# A nanobody against a helix-turn-helix protein

The target, an HTH cro/C1-type domain-containing protein from Bacillaceae: MSSKLTEFGRMTRKLRVEHDEYLKDMAGHLGVTPAYLSAVERGQRNAPYEWVGLLQIAYGLTHDVAERLKQALAESRAYAKLDISHLSAGDRRFMELIAERLQSFDEEER

The starting binder, a 120-residue nanobody (VHH): QVQLQESGGGLVQPGGSLRLSCAASGSIGGVNLMGWYRQTPGNQRELVATISGNGRTLYADSLKGRFTISRENAENTVYLQMNSLKPEDTAIYYCKYSFLDPSDDLLFYWGQGTQVTVSS

Structure prediction before any mutation:
Amino acid sequence: MSSKLTEFGRMTRKLRVEHDEYLKDMAGHLGVTPAYLSAVERGQRNAPYEWVGLLQIAYGLTHDVAERLKQALAESRAYAKLDISHLSAGDRRFMELIAERLQSFDEEER
Amino acid sequence: QVQLQESGGGLVQPGGSLRLSCAASGSIGGVNLMGWYRQTPGNQRELVATISGNGRTLYADSLKGRFTISRENAENTVYLQMNSLKPEDTAIYYCKYSFLDPSDDLLFYWGQGTQVTVSS
Repeated sequence: MSSKLTEFGRMTRKLRVEHDEYLKDMAGHLGVTPAYLSAVERGQRNAPYEWVGLLQIAYGLTHDVAERLKQALAESRAYAKLDISHLSAGDRRFMELIAERLQSFDEEER
Repeated sequence: QVQLQESGGGLVQPGGSLRLSCAASGSIGGVNLMGWYRQTPGNQRELVATISGNGRTLYADSLKGRFTISRENAENTVYLQMNSLKPEDTAIYYCKYSFLDPSDDLLFYWGQGTQVTVSS
């Protein structure tokens, strides 16, 4: 019973049950693989915020449910993706160290 | 690398029709999603419609029935047929393409936008 689902993942699974859909169906709405969606639900990959809008349309979410889903996504422990290709080598290294420490810090805050 | 080329916007009278197109070039990998968004000044971009690689579509509720999204896979092109246009449809329309690259990273690109103006 111990699941590593994020709150976002719990909500998306509940939506699938309520609408008689499978993981592959929701992944199709989002334009990703079932594996990618499952990884997001377990907090292993990031999800763009646009997913809330896609899910809202696909499943007819009310404003209140969409806001709760948005909050749950915001609370997931995902890396910020930054375009650092134009930064100097020193600045890139610094941003990578910050990202690593933020990830480590989040895992220890249980 | 994917490049997006939009066309088909313009000025049209209320009740008229326009067909937007967006051609994606470059290598398009496995699962993908193409869509149209629109934006008015001072507001966030809003979803209009999406179509997946296997033809699954989604439409914003307020636009369903007037707009039709379609896709030509051989040319990596997505279309938006807009009928019965209203002044409130005036906006910049952007195409968006999403896919998983070979490393299973989710990537997406936006087009430059095409202006649609519905005015008498």

The site combined target helices (Lys24, Asp25, Gly28 to Leu30, Tyr36, and several residues from Glu50 to Ala58) with loops (Gly31 to Thr33, Arg45 and Pro48). The nanobody met it with its three CDR loops and part of its framework. Residues are numbered sequentially along each chain, without an antibody numbering scheme.

Every structure here was computed, and every statement about binding is a prediction from a modelled interface rather than a measurement. Each variant was made from the best design so far, called the working design, and compared with it.

## CDR3 and the neighboring CDR2 strand

In simulations of the complex, the D104G and L106I variant was predicted to bind far less favorably than the starting design. The backbone of the binder's Asp104 had hydrogen-bonded to target Arg45, while Leu106 had rested against target Val32, Tyr36 and Pro48. The variant had no reliable pose. Glycine loosens a loop and isoleucine branches closer to the backbone than leucine, so either could have disturbed CDR3.

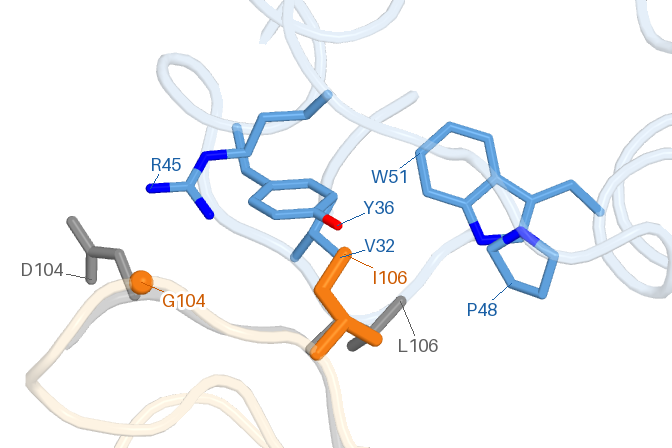
L106I and D104G laid onto the earlier pose near target Val32, Tyr36, Arg45, Pro48 and Trp51, with old side chains gray, new ones orange and target residues blue. In every panel, a dashed line is a polar contact in that particular model; some don't hold up in repeat predictions, and the text doesn't count them.

For K96H with L100Q, predicted affinity improved over the working design. In CDR3, Lys96 had only grazed target Glu50, and His96 made no lasting contact. Leu100 had lain against target Val32, Thr33 and Tyr36. Gln100 stayed against the last two and hydrogen-bonded to both the side chain and backbone of Thr33. Elsewhere, binder Trp110 gained contact with target Glu50, and binder Arg56 lost its bond to the backbone of target Asp25. An amide matched to a polar threonine plausibly helped, though the replacements were not tested separately. Both were carried forward.

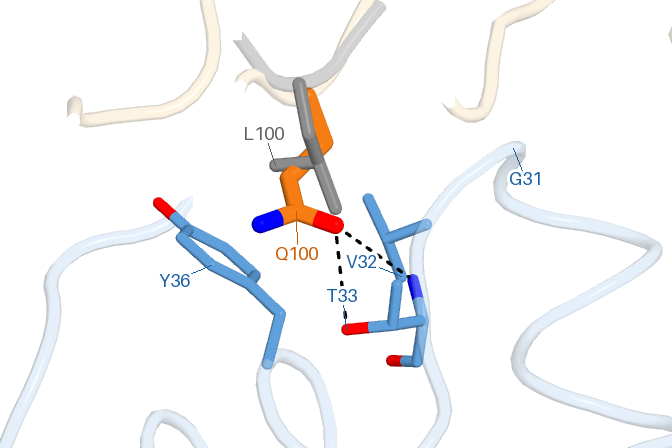
L100Q beside target Gly31, Val32, Thr33 and Tyr36.

With T50S installed, the nanobody was predicted to be a superior binder. Thr50 in CDR2 had pressed against target Leu54, whereas serine, one methyl group smaller, only brushed it. Reduced contact does not itself explain a gain, but the smaller residue may have let its neighbors settle better around Leu54. Ser50 joined the working design.

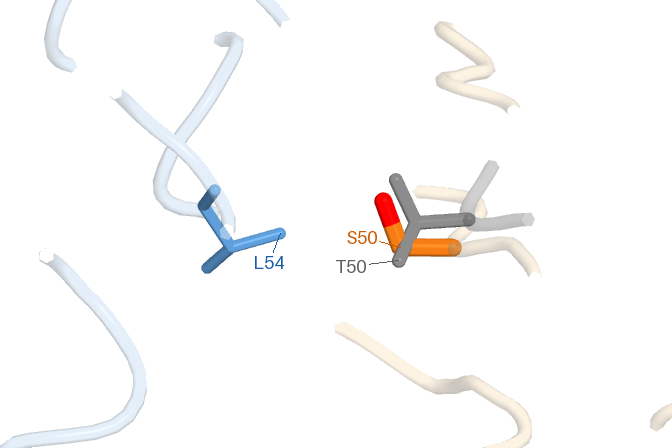
T50S beside target Leu54.

## Around target Tyr36, Arg45 and Pro48

The N32G and D104E variant behaved in the model as a severely compromised binder. Asn32 in CDR1 had lightly touched target Gly31, and glycine made no consistent contact. Glu104 kept the negative charge but lost the backbone hydrogen bond to target Arg45. Binder Val31 and Gln100 also lost packing in the target's Val32 and Thr33 segment, although binder Phe108 reached target Glu50. A longer side chain in CDR3 or a more flexible CDR1 could have shifted the fit.

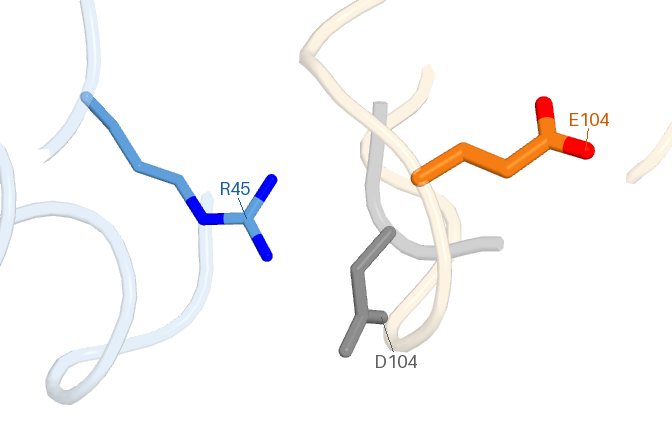
D104E beside target Arg45.

In simulations, the D104S and F108Y variant was predicted to bind about as favorably as the working design. Ser104 preserved the backbone bond to target Arg45, so that bond did not require an acidic side chain. Tyr108 kept phenylalanine's contact with target Pro48, reached Glu50 and hydrogen-bonded to Trp51. These additions brought no net gain, and the pair was not adopted.

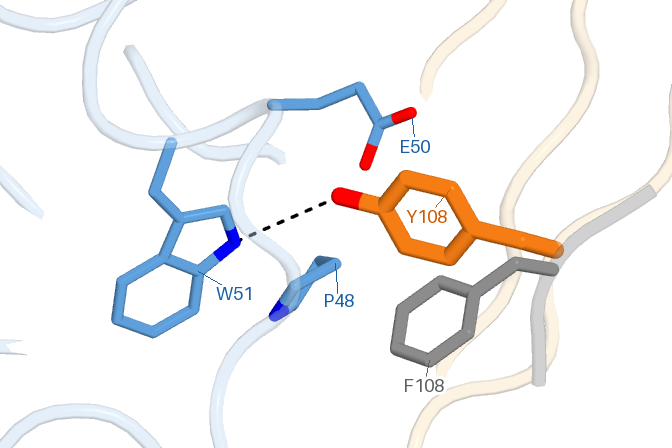
F108Y among target Pro48, Glu50 and Trp51.

For S52W with L106V, predicted affinity fell far below that of the working design. Ser52 in CDR2 had just reached target Gly28, and Leu106 had nestled among target Val32, Tyr36, Pro48 and Trp51. No dependable pose emerged. Valine may have been too short for that hydrophobic pocket, or tryptophan too bulky beside the target helix.

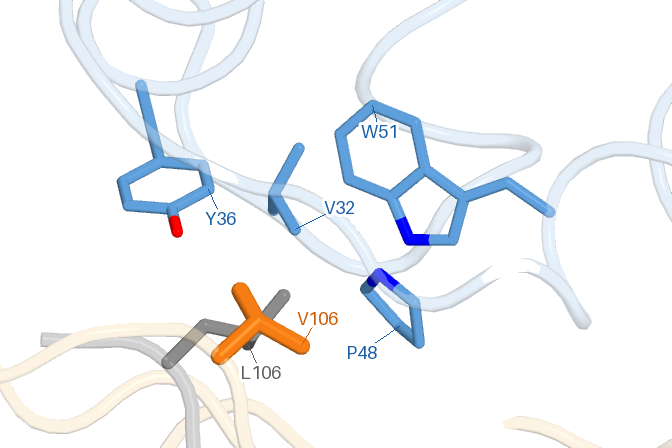
L106V among target Val32, Tyr36, Pro48 and Trp51.

With Y59N and L106F installed, the nanobody was expected to be an inferior binder. Position 59 in CDR2 skimmed target Ile57 both before and after. Phe106 retained three of leucine's partners and made a backbone hydrogen bond to target Tyr36, but lost target Trp51. Binder Asp105 and Phe108 gained contacts, while binder Tyr37 lost target Glu50 and Gln100 lost packing against target Thr33. The rearrangement suggested that the ring fitted only by shifting its surroundings, though Asn59 may have contributed.

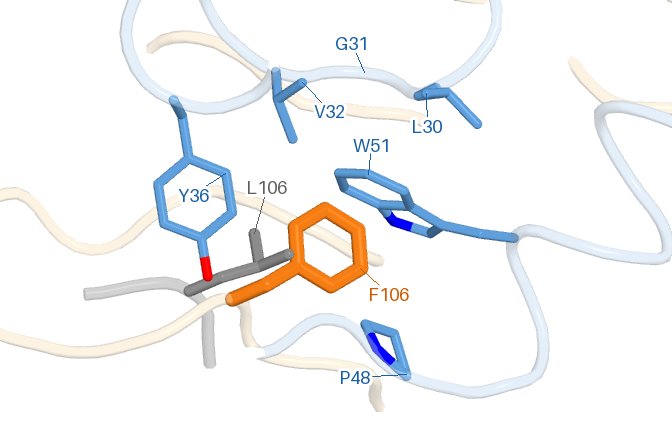
L106F near target Leu30, Gly31, Val32, Tyr36, Pro48 and Trp51.

Variant L106W behaved computationally as a much poorer binder. Leucine's fit among target Val32, Tyr36, Pro48 and Trp51 gave way to a complex that could not be placed with confidence. Here the replacement stood alone, so the loss belonged to position 106. Tryptophan was probably too large, which suggested that the pocket selected for shape as well as hydrophobicity.

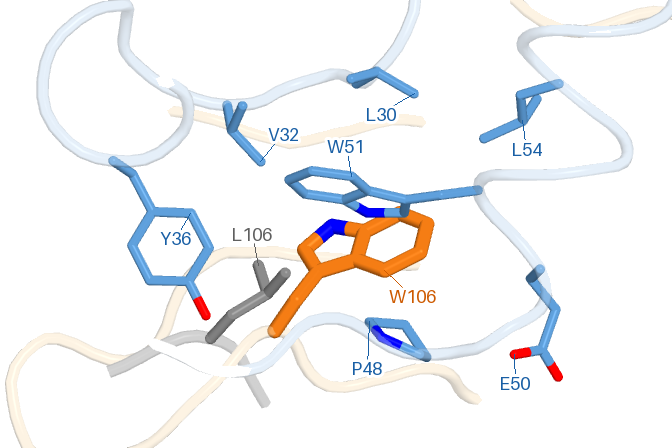
L106W near target Leu30, Val32, Tyr36, Pro48, Glu50, Trp51 and Leu54.

In simulations, the D104N and F108G variant was predicted to bind more favorably than the working design. Asn104, similar in shape to aspartate but neutral, kept the backbone bond to target Arg45. Gly108 gave up phenylalanine's contact with target Pro48. No new interaction accounted for the gain, though removing a charge or a bulky ring might have eased the seating of CDR3. Both replacements were kept.

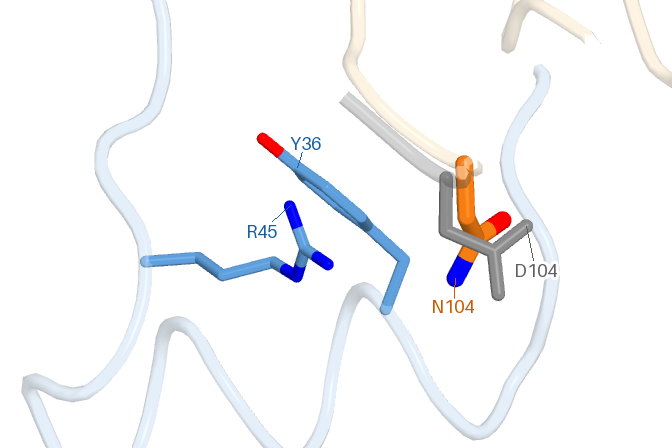
D104N beside target Tyr36 and Arg45.

For Q100G with D105F, predicted affinity dropped sharply, and the model found no trustworthy pose. Glycine removed the amide that had hydrogen-bonded to target Thr33, and phenylalanine removed the carboxylate that had formed a salt bridge with target Arg45. Two polar anchors of CDR3 went at once, so their separate importance remained unknown.

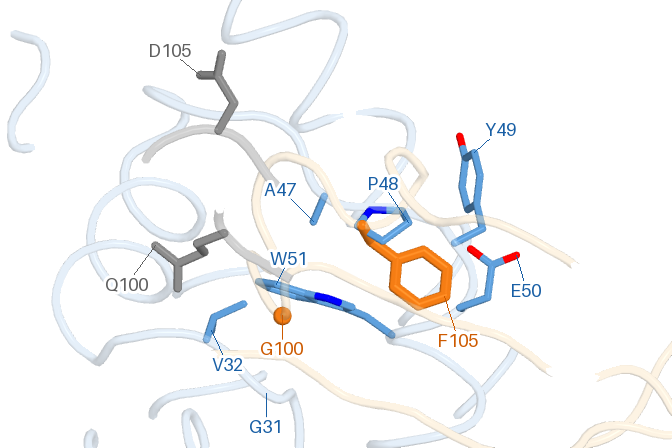
D105F and Q100G laid onto the earlier pose near target Gly31, Val32 and Ala47 through Trp51.

## The target's Gly31 loop and the Ile57 edge

With Y59W and Q100L installed, the nanobody was predicted to be a far inferior binder. Tyr59 had made only glancing contact with target Ile57, whereas Gln100 had been hydrogen-bonded to target Thr33. The variant's placement was uncertain. Leucine cannot make those side-chain bonds, but the starting design had docked with Leu100, so Trp59 or the other accumulated changes probably mattered too.

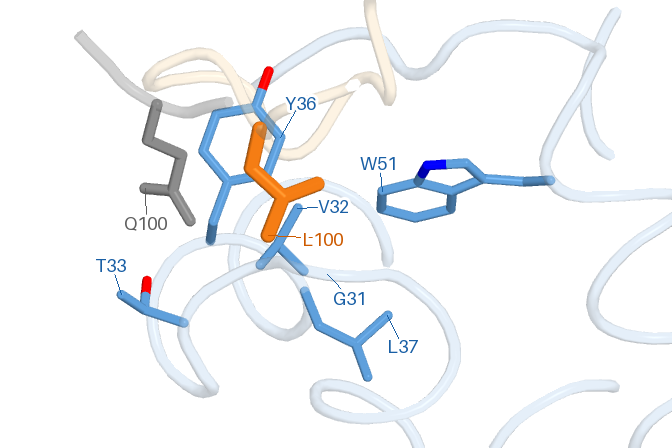
Q100L laid onto the earlier pose near target Gly31, Val32, Thr33, Tyr36, Leu37 and Trp51.

The L33I and Q100L variant behaved in the model as a greatly weakened binder, without a convincing pose. Leu33 in CDR1 had spanned target Gly31 and Leu54. Isoleucine's different branching may have spoiled that fit, on top of the loss of glutamine's bonds to target Thr33. Q100L had now appeared in two large losses, though never alone.

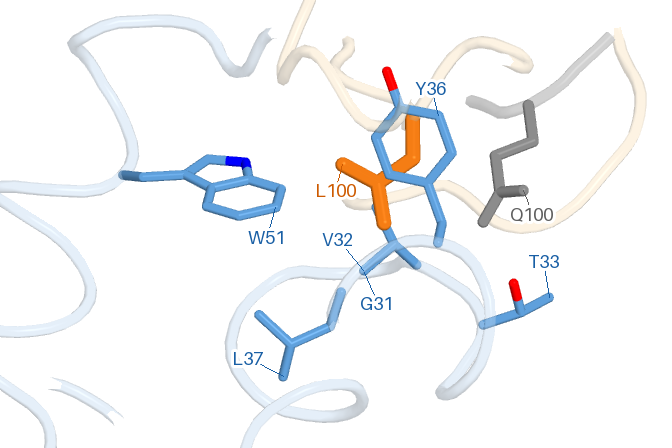
Q100L laid onto the earlier pose beside target Gly31 through Thr33, Tyr36, Leu37 and Trp51.

In simulations, the Y59I and N104S variant was expected to bind about as well as the working design. Ile59 remained marginal to target Ile57, and Ser104 lost the backbone bond to target Arg45. Binder Asp105 traded its salt bridge with Arg45 for a hydrogen bond to target Asn46, and the backbone of binder Leu106 bonded to target Tyr36. Binder Val31 and Gln100 each shed a contact. The new bonds apparently offset the losses, and the working design stayed unchanged.

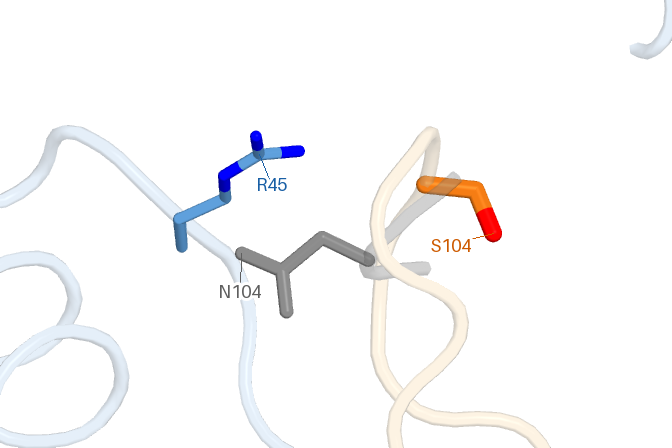
N104S beside target Arg45, with the old binder laid onto the new pose.

For Y59F with L106F, predicted affinity was greatly diminished. Phe59, like tyrosine, scarcely met target Ile57. Phe106 held only target Pro48, losing Val32, Tyr36 and Trp51, and binder Val31 lost target Thr33. Both variants carrying Phe106 had thus lost Trp51, consistent with a ring that sat poorly in the pocket.

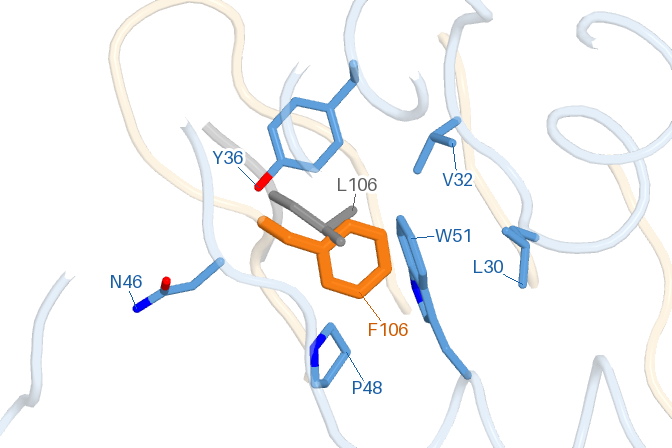
L106F near target Leu30, Val32, Tyr36, Asn46, Pro48 and Trp51.

## CDR1 and CDR2 along the target helices

With L33R and L58K installed, the nanobody was expected to bind far worse. Leu33 had covered target Gly31 and Leu54, and Leu58 in CDR2 had lain against target His29, Leu54 and Ala58. No credible pose remained. Putting two positive charges onto this largely nonpolar patch probably cost both packing and hydration.

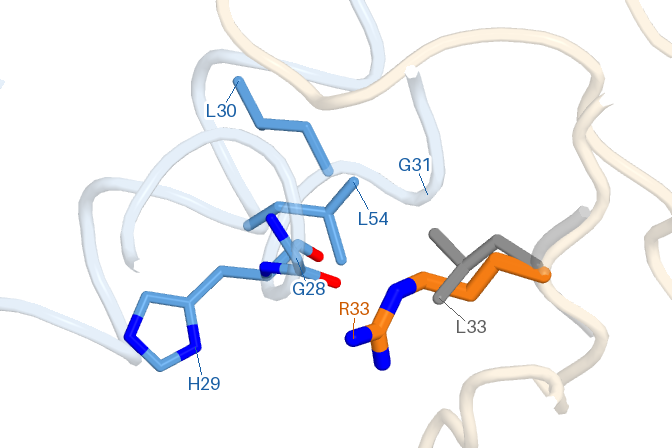
L33R laid onto the earlier pose near target Gly28 through Gly31 and Leu54.

The R56Y and Y59L variant behaved in the model as an improved binder. Arg56 in CDR2 had formed a salt bridge with target Asp25 and touched Gly28. Tyr56 hydrogen-bonded to Asp25 instead and lay along Asp25, Gly28 and His29. Leu59 stayed at the fringe of target Ile57. Glycine leaves an open patch on a helix that a flat ring can cover, making Tyr56 the likelier contributor, although it was not tested alone. Both replacements entered the working design.

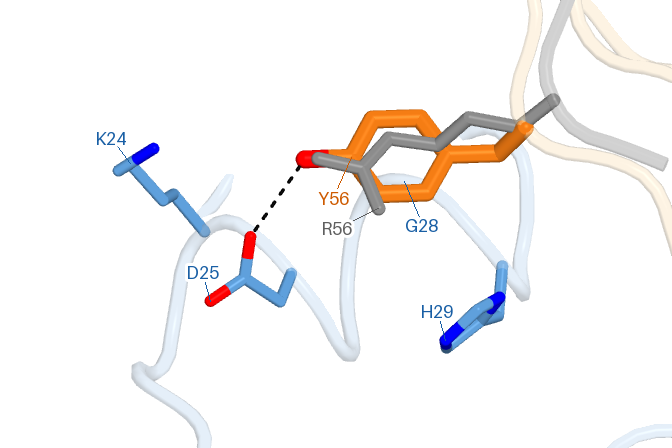
R56Y beside target Lys24, Asp25, Gly28 and His29.

In simulations, the L33W and L59I variant was predicted to bind far less favorably and could not be positioned reliably. Leu59 had hardly engaged target Ile57, and isoleucine there had appeared earlier in a variant that held level. Suspicion therefore fell on Trp33, which probably overfilled the space leucine had occupied between target Gly31 and Leu54.

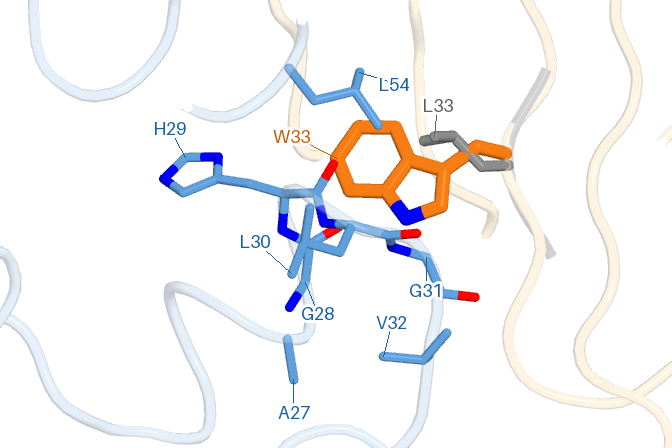
L33W laid onto the earlier pose near target Ala27 through Val32 and Leu54.

For N32T with Q100W, predicted affinity fell steeply. Thr32, like asparagine, only brushed target Gly31. Trp100 leaned on target Val32 and Tyr36 but lost the hydrogen bonds to Thr33. Binder His96 gained target Glu50, while binder Val31 and Leu33 lost contacts and Tyr56 lost its bond to target Asp25. The bulky ring may have displaced the nanobody enough to disturb all three CDRs.

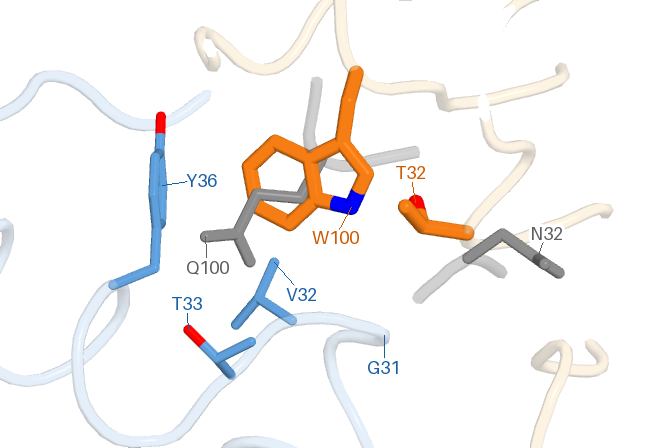
Q100W and N32T near target Gly31, Val32, Thr33 and Tyr36.

With L33R and S50T installed, the nanobody was predicted to be an inferior binder. Arg33 kept contact with target Leu54 and hydrogen-bonded to the backbone of target Leu30, but no longer covered Gly31. Thr50 restored the closer contact with Leu54, undoing a replacement that had helped on its own. Renewed crowding, a partly buried charge, or both may have outweighed the new bond.

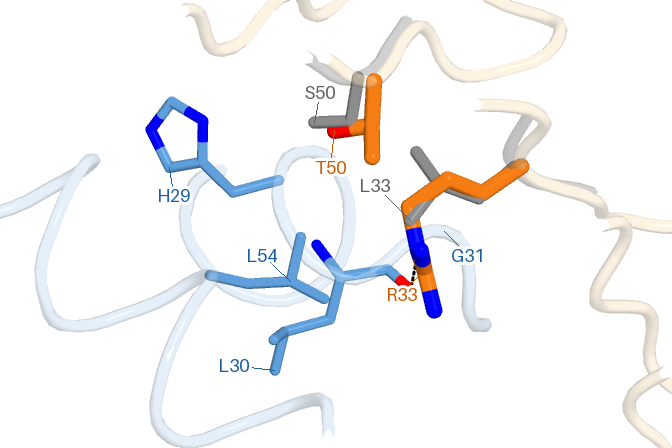
L33R and S50T near target His29, Leu30, Gly31 and Leu54.

## The complete interface

The best design overall carried T50S, R56Y, Y59L, K96H, L100Q, D104N and F108G. It had a confidently modelled interface and was predicted to bind far better than the starting design.

Its sequence: QVQLQESGGGLVQPGGSLRLSCAASGSIGGVNLMGWYRQTPGNQRELVASISGNGYTLLADSLKGRFTISRENAENTVYLQMNSLKPEDTAIYYCHYSFQDPSNDLLGYWGQGTQVTVSS

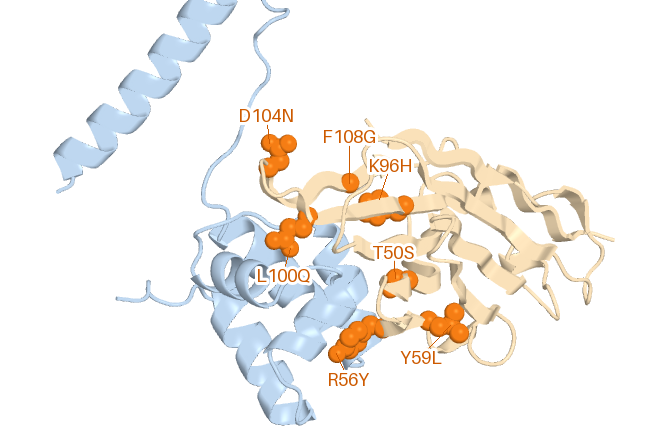
The whole final complex, with the target pale blue, the binder pale orange and side chains that differ from the start as orange spheres.

The predictions favored medium-sized hydrophobic side chains at the center of the interface. Binder Leu106 fitted among target Val32, Tyr36, Pro48 and Trp51, while binder Leu33, Leu47 and Leu58 surrounded target Leu54, with a small serine at binder position 50. Binder Val31 met target Val32, and framework Tyr37 and Trp110 rested against target Glu50.

Around that core, the favored design had polar groups with specific partners: Gln100 for target Thr33, Asp105 for target Arg45, and Tyr56 for target Asp25 and the helix surface beside it. Binder position 104 accepted short polar residues, position 108 needed no ring, and position 59 contributed little direct contact.

The predictions argued against aromatic or beta-branched residues at binder positions 33 and 106, positive charges near target Leu54, and giving up the amide at position 100, although most of that evidence came from paired replacements. They favored side chains of fitting size and shape over ones that merely added contacts.